The target was the heterocyst frequency control protein PatD from Cyanobacteriota.

Target sequence: MLPPLYHESYREFQRLLTGLQDQVVQANPDRVRLQAEFLKVQQFFQLQILTLNPGDGAISQRLQALQTETNKQLRLLAVDISFLQAARQPATTQQRQAQIRDRLTTLAGYCEVVLQGKA

Starting nanobody (both chains numbered sequentially): QVQLQESGGGLVQAGGSLRLSCAASGHTKYIRYIGWFRQAPGKEREFVGAIKLSDGSTSYADSVKDRFTISRDNAKNTVYLEMNNLKPEDTAVYYCAANYFPGDGYRDEIYYFYWGQGTQVTVSS

Predicted starting complex, target first:
Amino acid sequence: MLPPLYHESYREFQRLLTGLQDQVVQANPDRVRLQAEFLKVQQFFQLQILTLNPGDGAISQRLQALQTETNKQLRLLAVDISFLQAARQPATTQQRQAQIRDRLTTLAGYCEVVLQGKA
Amino acid sequence: QVQLQESGGGLVQAGGSLRLSCAASGHTKYIRYIGWFRQAPGKEREFVGAIKLSDGSTSYADSVKDRFTISRDNAKNTVYLEMNNLKPEDTAVYYCAANYFPGDGYRDEIYYFYWGQGTQVTVSS
């Protein structure tokens, strides 16, 4: 069972990820806005999620593994977004958007695990 | 949320066969692997095998390789563990579990967040 602060932080993280998803599904995404929204996601995770200390007791090794994996996926998402920013052809742009959507789906699943009390 | 339910356990003679089922329900689209684990009396729970849901590829513990097969029926959202040439040392409670991580950590139970309640398999000599 997670402390209430963990739920509040992961609920906000989930909301930010949803906002990013809404940007990336646009036919012509605003690349400046997408980058700004991603920066918000990165900063929130670093300042509000990673600073939660899951190692102090019964909060499981599973939560530590999940936070480590989330950090990895966010670093890979940064790479995905840089590829989208460099894309010039419509087919390449669509491919990069699909890659970002898939990674956001993974991150959404991690949030669901935490918010459902399974981590 | 995800719920997992094992079925198909029972008593079987050594050399026999048994097929276990793991029915998954709920929001299953996030699951990357379904794994099978077992726990014999007085022992730690151990990895048996796993199936990667994206491509159906499978991996097994050395002790069960060539005797156990994992498959799935996408239409029924069900994963199977087919156990052949069973030995008394296969006696255990068998669990299925869901792993959300896309990487290669599927052998370690710490990465499995949703677990079934288990089904008993007993192999008599």

All structures and effects were computed by comparing predicted interfaces, and none was measured.

## Design 1

The binder received p.Tyr100Phe and p.Ile110Leu in CDR3. Tyr100 had rested against target Gly109, Tyr110 and Val113, and Ile110 against target Gln61 and Arg62. The pair greatly weakened predicted binding. No reliable placement emerged, so the lost hydroxyl, the altered branching or both may have mattered.

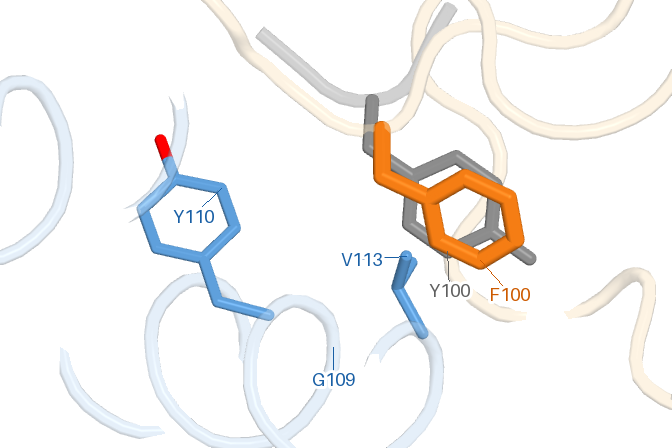
The p.Tyr100Phe site with target Gly109, Tyr110 and Val113 in blue, the old side chain in gray and the new in orange. In every panel, a dashed line is a polar contact in that particular model; only those that persist from model to model count as bonds in the text.

## Design 2

In CDR3, p.Phe101His replaced a ring touching target Ala65, Leu66, Glu69 and Tyr110. The binder was predicted to bind about as before, and the substitution was not retained. Histidine touched only Glu69 but hydrogen-bonded to it, while binder Ile110 reached target Ala65 and binder Phe113 gained a backbone hydrogen bond with target Arg62. These gains may have offset the lost hydrophobic contact.

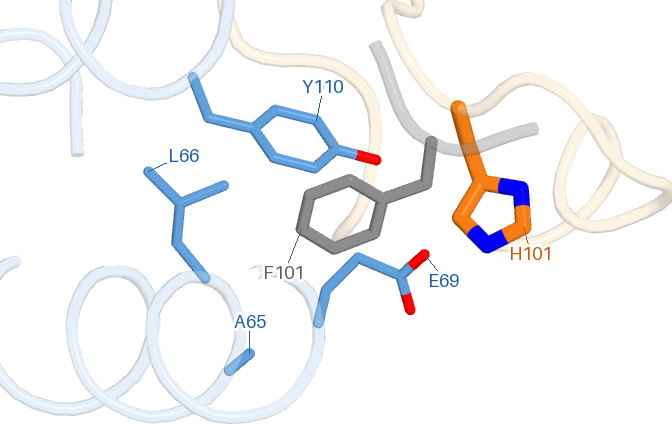
The p.Phe101His site with target Ala65, Leu66, Glu69 and Tyr110.

## Design 3

The substitution p.Asn99Asp added negative charge at a CDR3 position lacking steady target contact. Against the best design so far, the variant was computed to bind far more weakly. Its placement was uncertain, and contacts did not explain the loss; the asparagine may have supported the loop's shape.

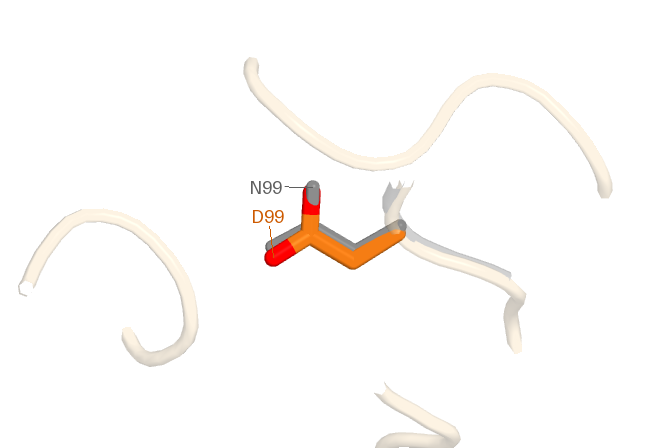
The p.Asn99Asp variant overlaid on the earlier pose, with no target residue near enough to draw.

## Design 4

This design combined p.Phe113Ser and p.Tyr114His in CDR3. Phe113 had contacted target Arg62, Leu66 and Val113, and Tyr114 had contacted target Lys118. The variant was predicted to bind much worse. It could not be positioned reliably, plausibly because smaller, more polar residues left nonpolar surface uncovered.

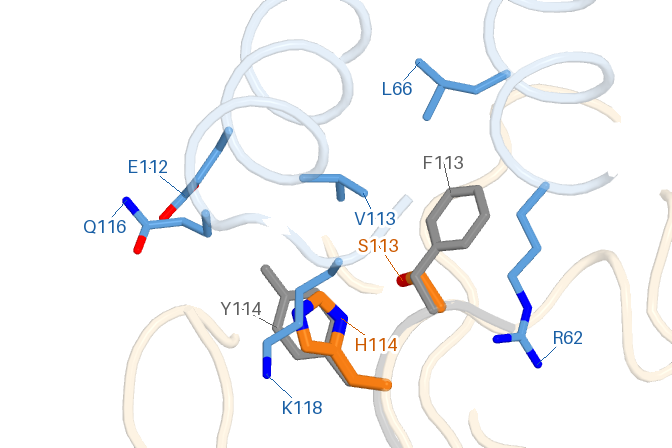
The p.Phe113Ser and p.Tyr114His variant overlaid on the earlier pose, with target Arg62, Leu66, Val113 and Lys118.

## Design 5

Here p.Phe101Leu accompanied p.Phe113Ser. Both original rings had touched target Leu66, with Phe101 extending to target Glu69 and Phe113 to target Arg62. The pair yielded a far looser modelled grip than the best design so far. The binding mode was unresolved; removing both rings probably stripped the cover from Leu66, though their contributions could not be separated.

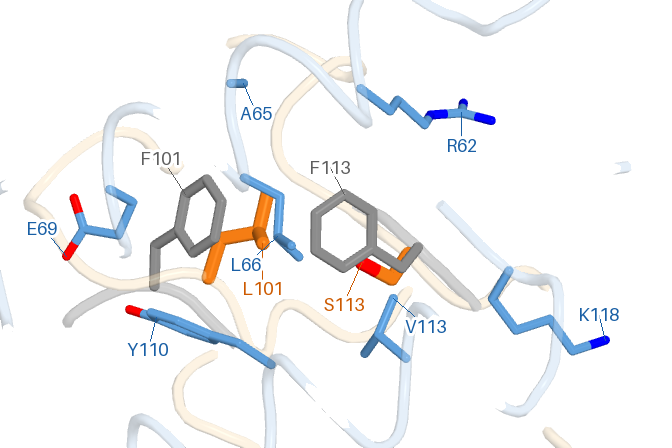
The p.Phe101Leu and p.Phe113Ser variant overlaid on the earlier pose, with target Arg62, Leu66, Glu69 and Val113.

## Design 6

In CDR1, p.His27Tyr replaced a histidine hydrogen-bonded to target Glu112. The substitution weakened predicted binding. No dependable complex was obtained, and the longer tyrosine may have been unable to reach that carboxylate with suitable geometry.

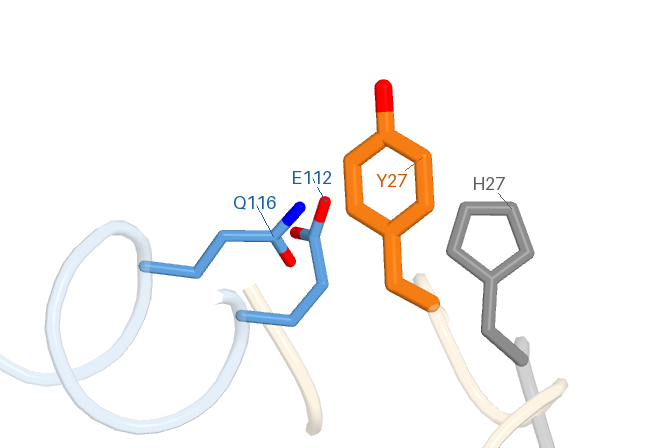
The p.His27Tyr site with target Glu112 and Gln116.

## Design 7

The substitutions p.Phe113Gly and p.Tyr114His removed the binder side chain facing target Arg62, Leu66 and Val113 and shrank the one beside target Lys118. The binder was then expected to bind much less readily. Its position was again uncertain. Glycine may have left a cavity and loosened the loop, but the histidine could also have contributed.

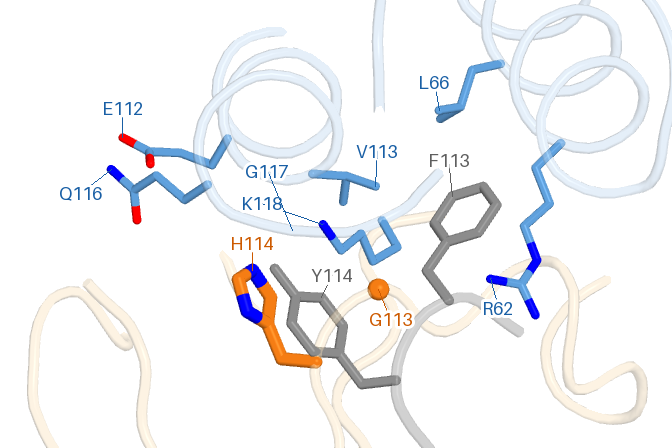
The p.Phe113Gly and p.Tyr114His sites with target Arg62, Leu66, Val113 and Lys118.

## Design 8

Next, p.Phe101Leu alone replaced the binder ring against target Ala65, Leu66, Glu69 and Tyr110. Compared with the best design so far, predicted binding was far weaker. No trustworthy arrangement emerged. Since histidine had been tolerated, this site appeared to need a flat ring more than simple hydrophobicity. This substitution could by itself have accounted for Design 5.

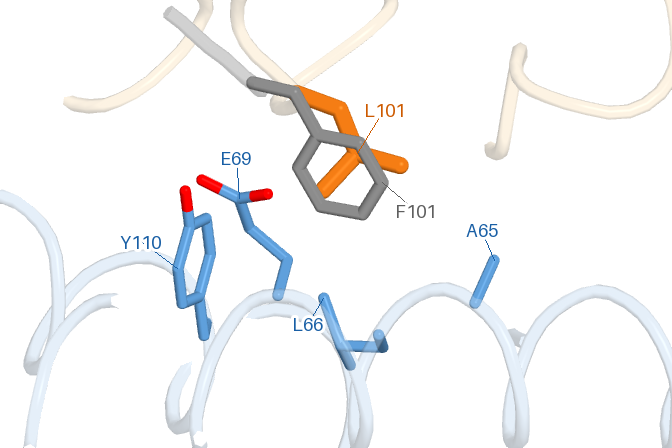
The p.Phe101Leu site with target Ala65, Leu66, Glu69 and Tyr110.

## Design 9

In CDR1, p.Arg32Lys exchanged a residue hydrogen-bonded to target Thr106 for another positive one. The variant was predicted to bind better and became the best design so far. Lysine kept the hydrogen bond and also nestled against Thr106, suggesting that its slim, flexible chain fitted more closely than arginine's broad guanidinium.

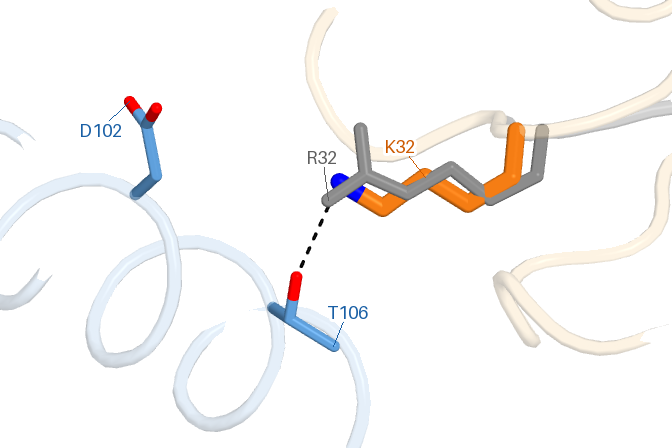
The p.Arg32Lys site with target Asp102 and Thr106.

## Design 10

On the Lys32 background, p.Lys29Phe in CDR1 was paired with p.Gly105Tyr in CDR3. Neither original residue had contacted the target steadily. The pair yielded a less firm computed grip and was dropped. Binder Phe29 touched target Thr105, while binder Tyr105 lay against target Glu69 and hydrogen-bonded to it and target Lys72. These added contacts did not explain the decline.

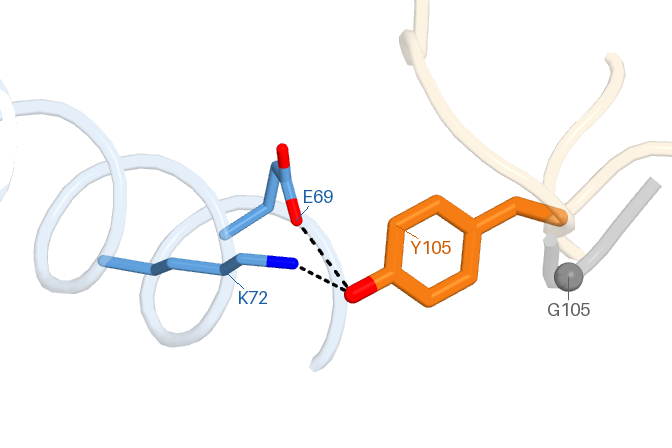
The p.Gly105Tyr site with target Glu69 and Lys72.

## Design 11

This design combined p.Tyr100Val with p.Gly105Tyr. In the best design so far, binder Tyr100 had touched target Gly109 and Val113, while Gly105 had no steady partner. The pair greatly improved predicted binding, and both were carried forward.

Binder Val100 contacted target Tyr110 and Val113, and binder Tyr105 hydrogen-bonded to target Glu69. Backbone hydrogen bonds appeared between binder Gln1 and target Glu112 and between binder Ile110 and target Arg62, and binder Phe113 reached target Lys118. Compact valine may have let the loop settle closer while tyrosine secured its edge, but neither was tested alone.

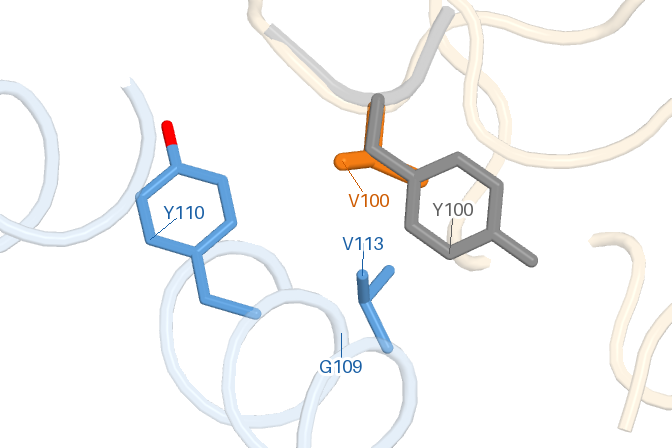
The p.Tyr100Val site with target Gly109, Tyr110 and Val113.

## Design 12

In CDR3, p.Ile110Asp replaced a residue that leaned on target Gln61 and Arg62 and shared a backbone hydrogen bond with the latter. The binder was predicted to bind far less readily. It could not be placed with confidence. Although aspartate might pair with arginine, the site seemed to favor nonpolar contact along these target side chains.

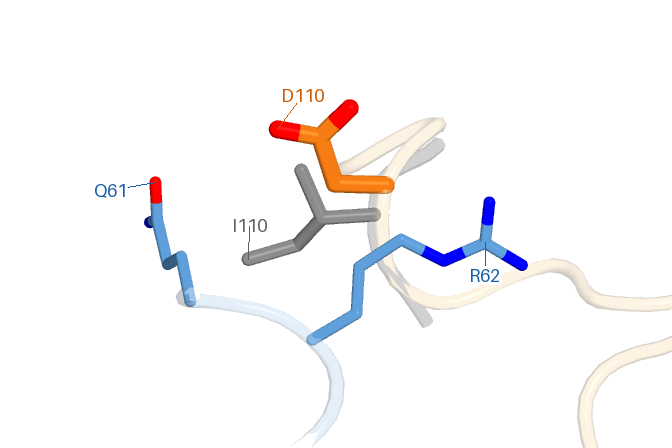
The p.Ile110Asp site with target Gln61 and Arg62.

## Design 13

The substitutions p.Pro102Ala and p.Ile110Val trimmed CDR3 residues touching target Thr106 and target Gln61 and Arg62, respectively. Against the best design so far, the variant was computed to bind more weakly.

Binder Ala102 formed a backbone hydrogen bond with target Tyr110, and Val110 kept the Gln61 contact but only the backbone bond to Arg62. Binder Gln1 gained a hydrogen bond to target Gln116, whereas binder His27 and Phe113 lost packing with target Glu112 and Ala119, respectively. Reduced bulk or loop rigidity may have been responsible.

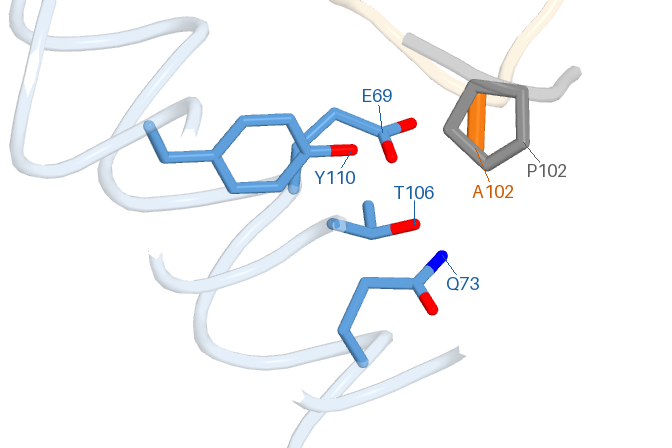
The p.Pro102Ala site with target Glu69, Gln73, Thr106 and Tyr110.

## Design 14

In CDR1, p.Tyr30Asn replaced a ring spanning target Thr105, Ala108, Gly109 and Glu112. The variant was predicted to bind much worse. Asparagine touched Gly109 and hydrogen-bonded to Glu112, but binder Gln1 lost its backbone bond to target Glu112 and binder Pro102 left target Thr106. A small amide probably could not cover the flat helical surface left by alanine and glycine.

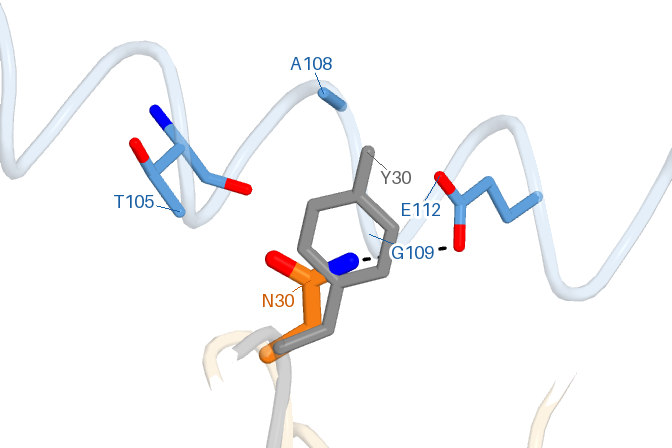
The p.Tyr30Asn site with target Thr105, Ala108, Gly109 and Glu112.

## Design 15

This design paired p.Lys32His with p.Val100Phe. Binder Lys32 had touched and hydrogen-bonded to target Thr106, and Val100 had contacted target Tyr110 and Val113. The pair yielded a weaker modelled grip than the best design so far. Histidine kept only the hydrogen bond, phenylalanine added target Gly109, and binder Phe113 lost target Lys118. Looser packing at 32 or crowding at 100 could have explained this.

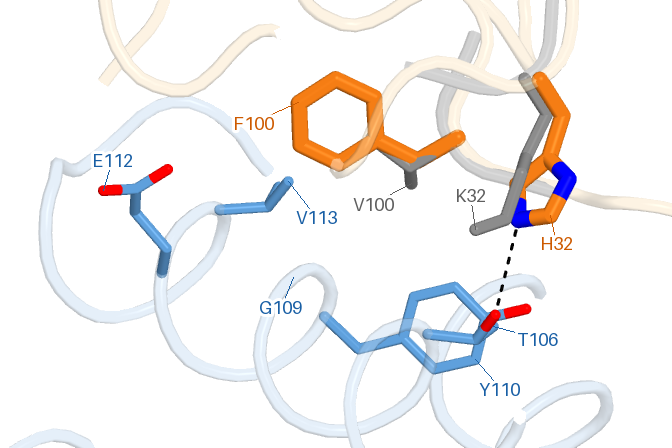
The p.Lys32His and p.Val100Phe sites with target Thr106, Gly109, Tyr110 and Val113.

## Design 16

In CDR3, p.Phe113Leu replaced a ring contacting target Arg62, Leu66, Val113, Lys118 and Ala119. The substitution greatly weakened predicted binding. No reliable complex resulted, suggesting that leucine lacked the breadth to bridge these helical and loop residues.

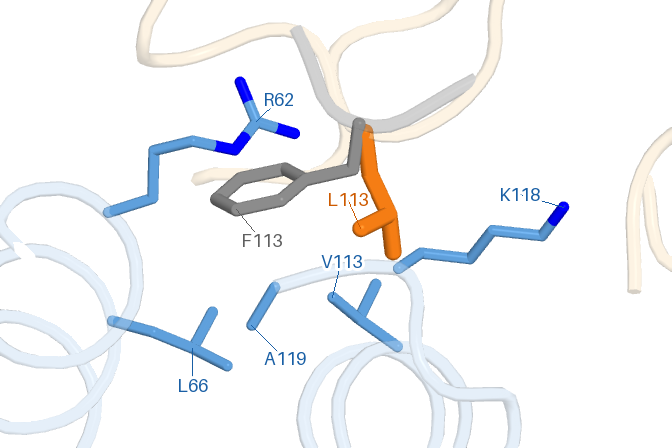
The p.Phe113Leu variant overlaid on the earlier pose, with target Arg62, Leu66, Val113, Lys118 and Ala119.

## Overall best design

Design 11, carrying p.Arg32Lys, p.Tyr100Val and p.Gly105Tyr, was the overall best. Its interface was modelled with confidence, and it was predicted to bind far better than the starting nanobody.

Final sequence: QVQLQESGGGLVQAGGSLRLSCAASGHTKYIKYIGWFRQAPGKEREFVGAIKLSDGSTSYADSVKDRFTISRDNAKNTVYLEMNNLKPEDTAVYYCAANVFPGDYYRDEIYYFYWGQGTQVTVSS

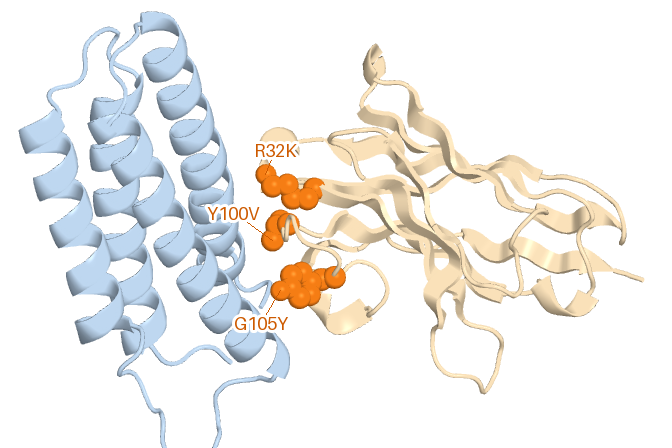
The final complex, with the target pale blue, the binder pale orange and side chains differing from the start as orange spheres.

The predictions favored broad rings against this mostly helical site: binder Tyr30 over target Ala108 and Gly109, and binder Phe101 and Phe113 around target Leu66. Histidine was tolerated at 101. Binder Ile110 supplied favored nonpolar bulk beside target Gln61 and Arg62. Polar contacts were best served by binder His27 at target Glu112 and binder Lys32 at target Thr106. Compact Val100 beside target Tyr110 and Val113 was favored as a pair with binder Tyr105, which reached target Glu69.

The predictions argued against leucine at binder positions 101 or 113, asparagine at 30, tyrosine at 27, and aspartate at 99 or 110. They favored preserving broad packing over trading it for a hydrogen bond, and added contacts alone did not ensure a better design.